The starting design was an antibody Fv modelled against a type II toxin-antitoxin system RelE/ParE family toxin from the Parcubacteria group. It sat over a target loop and the neighbouring helix. Every structure and binding outcome here was predicted by computer, not measured.

Target: MYTIKIHQAVKKTLLKYPIQVRRDFEKVVEAFRQNPFTPYIKIKKLEKPLIGYRYKMHPYRIAYTVNTETKTVYIYDFFHRGRGYR

Starting design: VH: EVKLEESGGGLVQPGGSLKLSCAASGFTLDDDYMSWVRQTPDKRLELVAATLVGAGYTYYPDSVKGRFTISRDRAKNTLYLQMSSLKSEDTAMYYCTRVVTIDDPDGNYWGQGTLVTVSA VL: DIVMTQSQKFMSTSVGDRVTVTCKASQNVLEALAWYQQKPGQSPKGLIYSATNRASGVPDRFIGSGSGTDFTLTISNVQSGDLAEYFCQQLLSQNLTFGAGTKLELK

The predicted pose of the binder on its target:
């Protein structure tokens, strides 16, 4: 199973959204613990200069990295689709 | 339309090797979750290799890890399964699959299969 | 590894009947569950993805339901062409495990 690390800014952002958004995010975290490359969610590798992968949890986006050697997923961004990636 | 065609199966002695091919048409092997699934004589289905093409991800169950290798040739739009150190329990029909995802409404695709028989 | 259990190996039915095939996961697989149909001499064919969604071209008499650990495939108004083996597969964990199958036979 993978260790999930979540950037503090993402944690703060989640507290601002309705409870259902947080529940949906927790389902994604559980999926990542088992398999960050799960076909259950269609992930895409981000193009440079962006790093890692994204999942579209409509209308939101989750950006993260995967280290397969340490079995760690690092979720570094969570935002509404209108903002764009940074 | 989407089509997967396996080839390269046959009769091989224990300890032998085979390389299976899966020619894909109707789509380009770029971002797909692809797998090799075998069906043993008792009709059970089991995964033997998976890859998220383009993401550097591969997975092998313990039963074949270290003996089987999944790969692709982008120019030929073809997925491969290199099998080595074959055992009698590896005897099965081998299917190439495009694995269904939540965002892909067409469901998954299976080829017709290629038979591998491991027998002395 | 996640174990997928189809408790019935065989089910007998008649044309026009309603049958329910069950599949249990050993742990929560969310909605990451697919159903396949395999007719004699053919490769498996996708029926249901994400537990409840029919693949293209699948008749609406095939109904997938469930989430978490308990899943069903219901076939209403069974046709002779539905006599096949049915497999579930979890698509959450990396081993992508299948159930052992349930063969639907004509009575």
């Amino acid at each position: 199973m993978y260790t999930i690390k979540i950037h503090q800014a993402v944690k703060k952002t989640l507290l601002k959204y309705p409870i259902q958004v947080r529940r949906d995010f927790e389902k994604v975290v559980e999926a990542f613990r088992q398999n960050p490359f799960t076909p259950y969610i269609k992930i895409k590798k981000l193009e440079k200069p962006l790093i890692g992968y994204r999942y579209k949890m409509h209308p939101y986006r989750i950006a993260y990295t995967v280290n397969t050697e340490t079995k760690t997923v690092y979720i570094y961004d969570f935002f509404h689709r209108g903002r764009g990636y940074r | 339309e989407v089509k997967l065609e396996e080839s390269g199966g046959g009769l091989v002695q224990p300890g032998g090797s085979l390389k299976l091919s899966c020619a894909a048409s109707g789509f380009t092997l770029d971002d797909d979750y692809m797998s090799w699934v075998r069906q043993t004589p008792d009709k059970r289905l089991e995964l033997v290799a998976a890859t998220l093409v383009g993401a550097g991800y591969t997975y092998y169950p313990d039963s074949v890890k270290g003996r089987f290798t999944i790969s692709r040739d982008r120019a030929k739009n073809t997925l491969y399964l290199q099998m080595s150190s074959l055992k009698s329990e590896d005897t099965a029909m081998y299917y190439c699959t495009r694995v269904v995802t939540i965002d892909d409404p067409d469901g998954n695709y299976w080829g017709q299969g290629t038979l591998v028989t491991v027998s002395a | 590894d996640i174990v997928m259990t189809q408790s019935q190996k065989f089910m007998s039915t008649s044309v026009g009947d309603r049958v329910t095939v069950t599949c249990k996961a050993s742990q929560n697989v969310l909605e990451a569950l697919a159903w396949y149909q395999q007719k004699p001499g053919q490769s498996p064919k996708g029926l249901i993805y994400s537990a409840t969604n029919r693949a293209s071209g699948v008749p609406d008499r095939f109904i997938g339901s469930g989430s978490g650990t308990d899943f069903t495939l219901t076939i209403s108004n069974v046709q002779s062409g539905d006599l096949a083996e049915y497999f579930c597969q979890q698509l959450l964990s990396q081993n992508l495990t299948f159930g052992a199958g349930t063969k639907l036979e004509l009575k």

HC and LC mark the binder's heavy and light chains, each numbered sequentially; unprefixed residues are the target's. HC Y33, HC V99, HC T101 and LC L96 surrounded P39, while HC I102 and several LC residues leaned against Y40. HC Y57 met F37, and LC L92 reached the helix.

The first variant changed T to Y at HC position 101, which rested on P39, and S to G at LC position 93, which grazed N35. With these substitutions, the complex was predicted to be more stable, and this became the current lead. The tyrosine spanned P39, I41 and K42, and LC E31 gained a salt bridge to K27. Either gain may have helped.

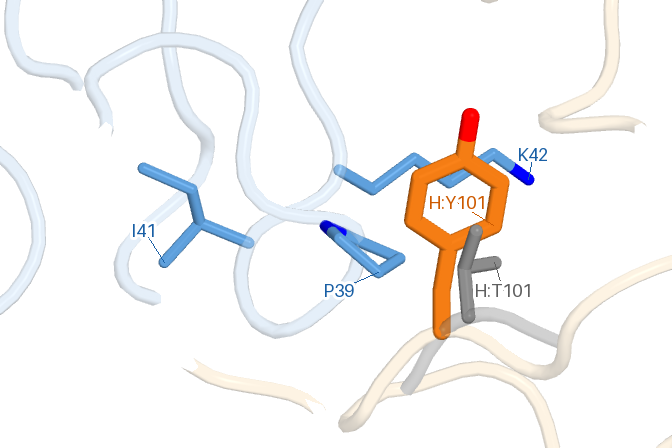
T to Y at HC position 101, with the old side chain gray, the new one orange, and target P39, I41 and K42 blue. Each close-up shows one of several predicted models, with close polar atoms joined by dashes; only those that persist from model to model count as bonds in the text.

Next came Y to F at HC position 101, E to F at LC position 31 and G to L at LC position 93, altering that broad contact, the K27 bridge and the spot beside N35. Predicted affinity fell sharply, and no reliable binding arrangement emerged. Phenylalanine cannot form a salt bridge, one possible cause.

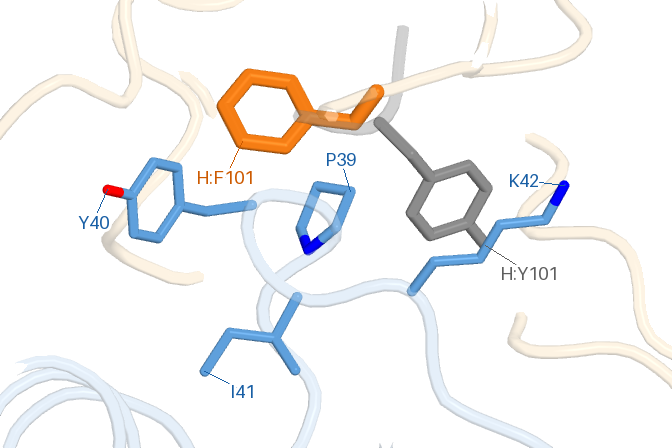
Y to F at HC position 101, near target P39 through K42.

Another variant paired Y to S at HC position 101, over P39, I41 and K42, with A to V at LC position 32, against Y40. Modelled binding went down. Valine still met Y40, but serine kept only K42, so lost packing may have contributed.

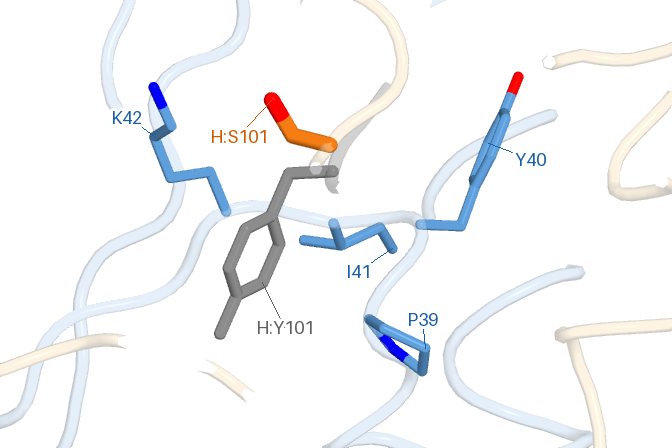
Y to S at HC position 101, beside target P39 through K42.

Y to G at HC position 57 removed a ring from F37, E to F at LC position 31 removed K27's partner, and L to I at LC position 91 changed a residue whose backbone bonded to T38. The predicted complex was far less stable and could not be placed with confidence. Losing both aromatic packing and charge pairing was perhaps too much.

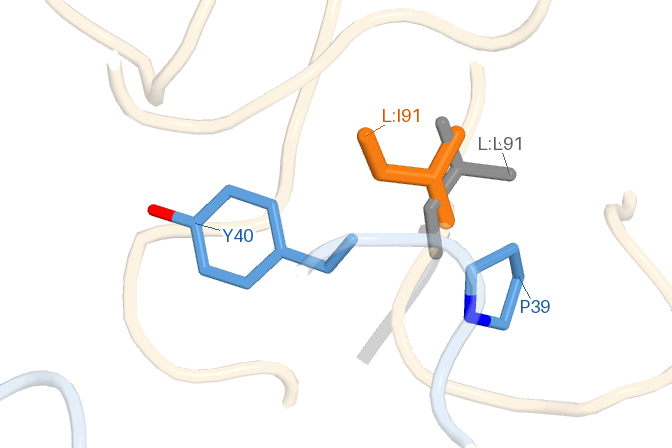
L to I at LC position 91, near target P39 and Y40.

The F37 and K27 contacts changed again through Y to L at HC position 57 and E to Y at LC position 31. Computed affinity dropped steeply, leaving the binder's position uncertain. Keeping a hydrophobic side chain opposite F37 was apparently not enough in this combination.

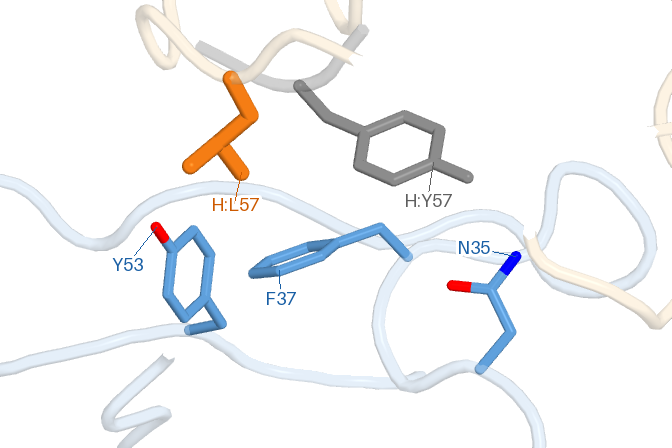
Y to L at HC position 57, with target N35, F37 and Y53.

V to Y at HC position 100, which brushed P39, came with L to Q at LC position 92, which lay against A31, Q34 and Y40. When these were made, predicted binding went down. The tyrosine stayed marginal. Glutamine hydrogen-bonded to the A31 backbone but lost Y40, and LC N28 gained a backbone bond to Q34. The polar contacts may not have repaid the lost hydrophobic packing.

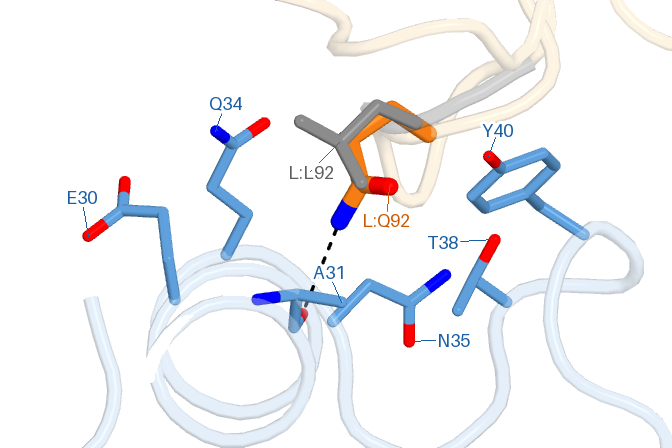
L to Q at LC position 92, near target A31, Q34 and Y40.

The following variant made L to I at LC position 92, G to I at LC position 93 and L to M at LC position 96. The old residues touched the helix and Y40, the edge of N35, and P39, respectively. Expected stability was much lower, with no dependable fit. Isoleucines branch close to the backbone and might have strained this loop.

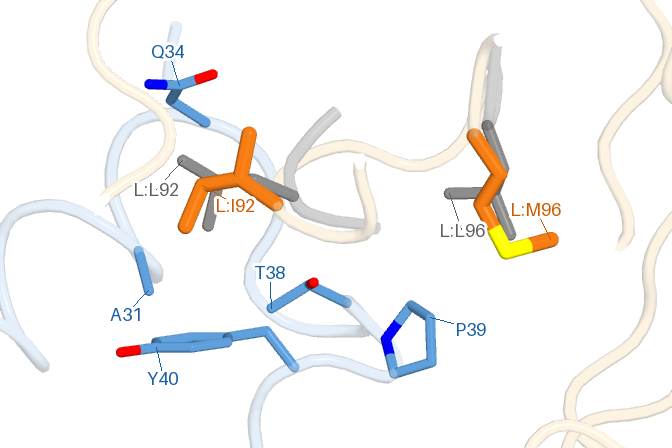
L to I at LC position 92 and L to M at LC position 96, overlaid on the earlier design's pose near target A31, Q34, P39 and Y40.

D to L at HC position 103, just within reach of K42, accompanied L to W at LC position 96, on P39. Predicted affinity fell. Tryptophan kept P39, while leucine found no lasting partner. HC Y33 gained contact with F37 and LC N28 with Q34, but losing the K27 bridge and HC Y101's contact with I41 may have mattered more.

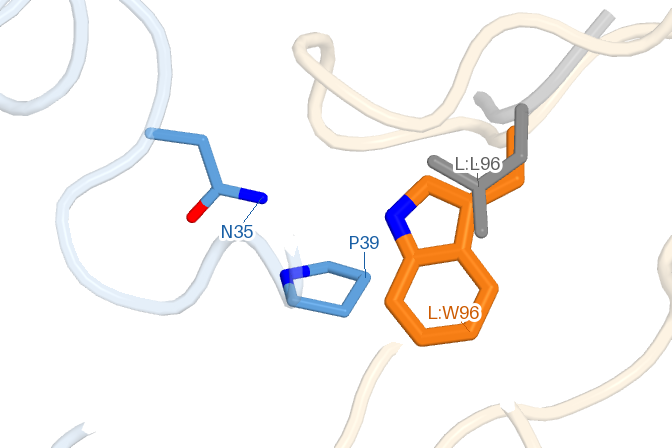
L to W at LC position 96, with target N35 and P39.

Y to E at HC position 33 replaced a ring against P39, and D to R at HC position 103 reversed a charge near K42. Modelled binding went far down, and no trustworthy placement remained. A carboxylate probably suited proline's nonpolar ring poorly, and arginine could have repelled the lysine.

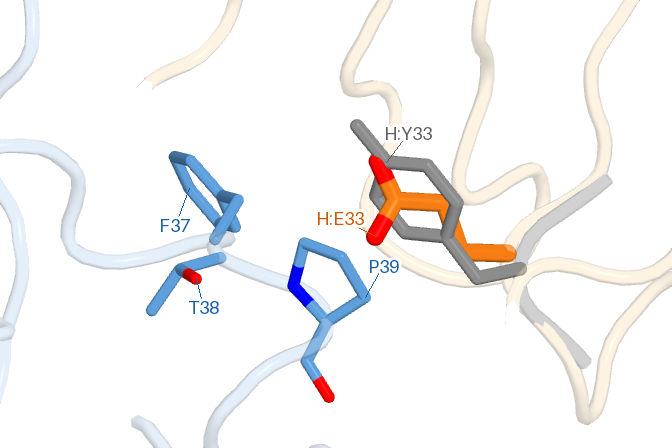
Y to E at HC position 33, overlaid on the earlier design's pose beside target F37, T38 and P39.

Then came Y to S at HC position 101, I to R at HC position 102 and Q to D at LC position 94. The tyrosine had covered P39, I41 and K42, the isoleucine Y40, and the glutamine N35. The complex was predicted to be more stable, making this the current lead. Arginine lay along Y40, shared a backbone hydrogen bond with it and bonded to Y55, as did HC D103. The new aspartate hydrogen-bonded to N35. Serine again kept only K42, so its new companions seem the likelier source of the gain.

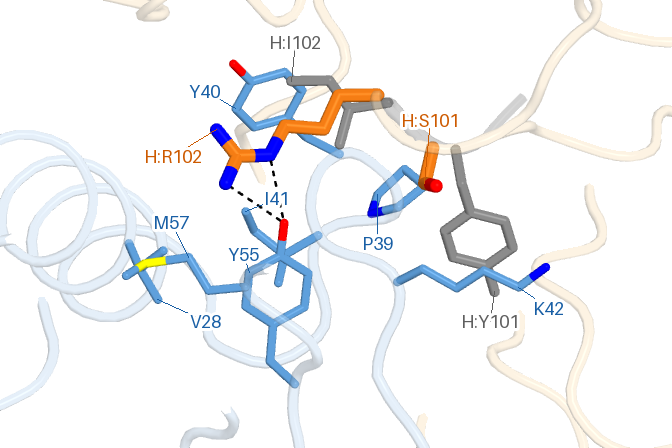
I to R at HC position 102 and Y to S at HC position 101, near target Y40, K42 and Y55.

L to G at LC position 30 and L to A at LC position 92 trimmed residues that both touched the helix and Y40. Through these substitutions, computed affinity fell heavily, and the binder had no convincing position. The leucines had probably supplied important hydrophobic surface.

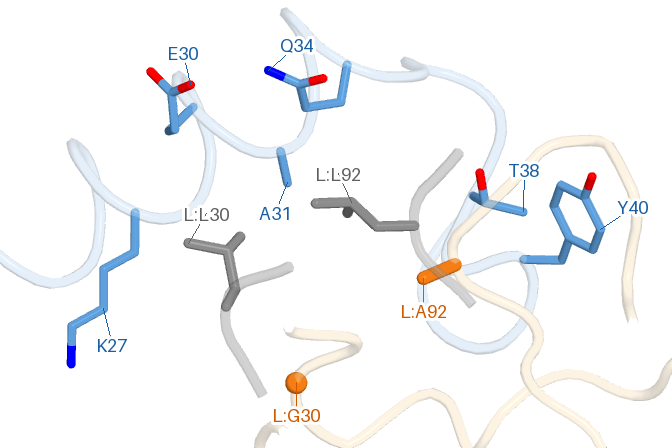
L to A at LC position 92 and L to G at LC position 30, near target E30, A31, Q34 and Y40.

G to L at HC position 54, which skimmed K45, was combined with L to A at LC position 30, which met E30, A31 and Y40. Predicted binding went down. The new leucine reached K44 and K45, but alanine had no steady contact, and LC contacts with Q34, N35 and T38 were lost. Those losses apparently outweighed the gains.

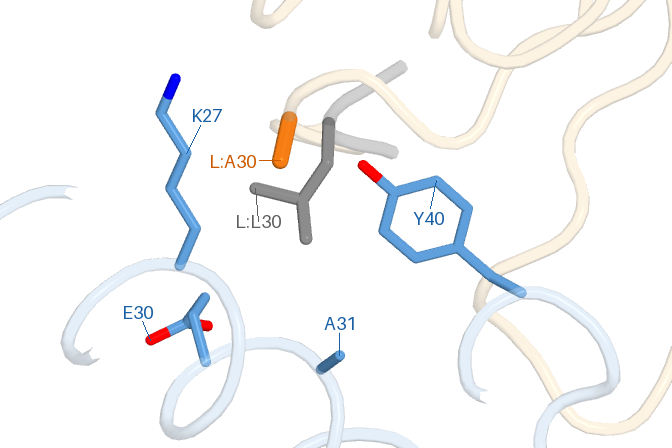
L to A at LC position 30, with target K27, E30, A31 and Y40.

S to H at HC position 101, D to L at HC position 103 and E to T at LC position 31 changed the partners of K42, of Y55, and of K27 and Y40. The modelled complex was far less stable. Histidine kept K42 and threonine bonded to Y40, but the K27 bridge, the aspartate's bond to Y55 and HC R102's backbone bond to Y40 vanished. Breaking this polar network was the likely cost.

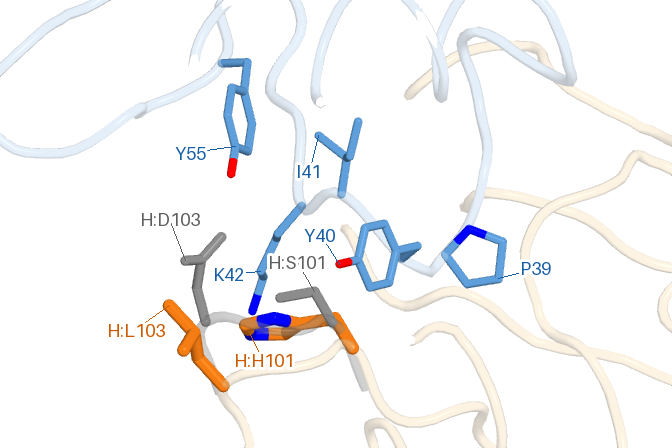
S to H at HC position 101 and D to L at HC position 103, near target Y40, K42 and Y55.

A to T at HC position 55, at the edge of Y53, joined L to F at LC position 92, against A31, Q34, T38 and Y40, and D to Q at LC position 94, bonded to N35. Predicted affinity rose, and this became the current lead. Threonine met F37 and Y53, phenylalanine covered E30, A31 and Q34, and glutamine rested on N35. HC D31 and HC D32 also formed salt bridges to K42. Packing and charge pairing may both have contributed.

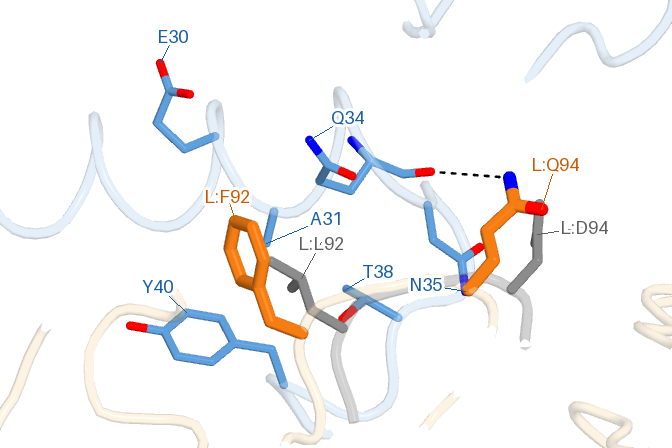
L to F at LC position 92 and D to Q at LC position 94, near target E30, A31, Q34 and N35.

D to M at HC position 31 removed a bridge to K42, Y to S at HC position 33 removed a ring from P39, and L to F at LC position 91 enlarged a residue grazing T38 through Y40. Expected binding went down sharply. The binder shifted, with methionine on K45, phenylalanine on I41 and K42, and serine just brushing Y40. HC D32 lost its bridge too, suggesting the original anchoring had failed.

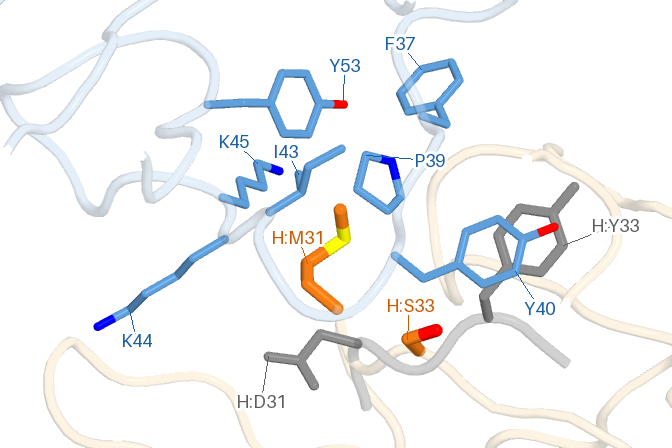
D to M at HC position 31 and Y to S at HC position 33, near target P39, Y40 and K45.

D to Q at HC position 31 and E to F at LC position 31 replaced acids paired with K42 and K27. The predicted complex was much less stable. Glutamine turned to K45, phenylalanine kept only Y40, and HC D32 let go of K42. Neutral contacts apparently could not replace the salt bridges.

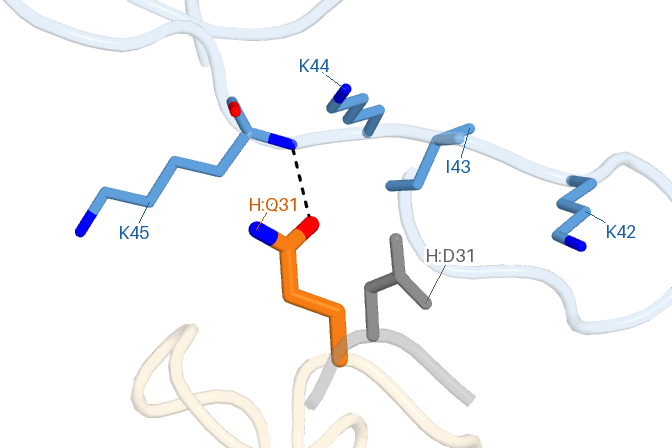
D to Q at HC position 31, beside target K42 through K45.

The best design overall carried A to T at HC position 55, T to S at HC position 101, I to R at HC position 102, L to F at LC position 92 and S to G at LC position 93. It was predicted to bind far better than the start, with moderate confidence in its interface.

Final design: VH: EVKLEESGGGLVQPGGSLKLSCAASGFTLDDDYMSWVRQTPDKRLELVAATLVGTGYTYYPDSVKGRFTISRDRAKNTLYLQMSSLKSEDTAMYYCTRVVSRDDPDGNYWGQGTLVTVSA VL: DIVMTQSQKFMSTSVGDRVTVTCKASQNVLEALAWYQQKPGQSPKGLIYSATNRASGVPDRFIGSGSGTDFTLTISNVQSGDLAEYFCQQLFGQNLTFGAGTKLELK

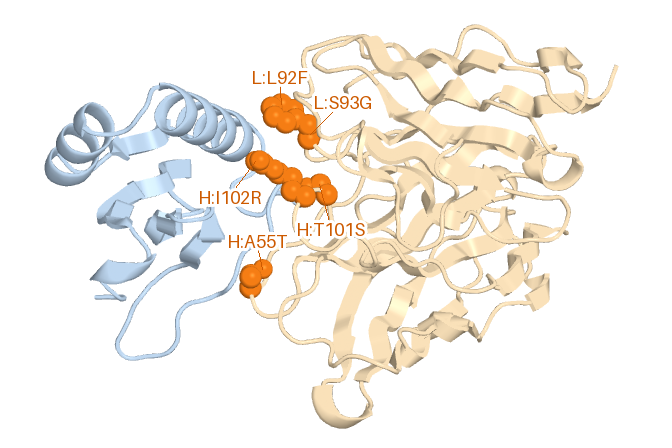
The final complex, with the target pale blue, the binder pale orange and side chains that differ from the start as orange spheres.

The predictions favored nonpolar cover for the target's loop: HC Y33, HC V99 and LC L96 around P39, HC L52, HC T55 and HC Y57 on F37, and LC L30 and LC A32 on Y40. HC R102 offered Y40 both packing and hydrogen bonding, while a large hydrophobic residue at LC position 92 suited the helix. Around this core, they favored acids facing lysines: LC E31 for K27, and HC D31 and HC D32 for K42.

No substitution was tested alone, so these preferences are inferences. Still, every variant replacing LC E31 was predicted to bind far worse. The predictions also argued against replacing HC D31 or the tyrosines at HC positions 33 and 57, shrinking LC positions 30 and 92, or adding bulk at LC position 93.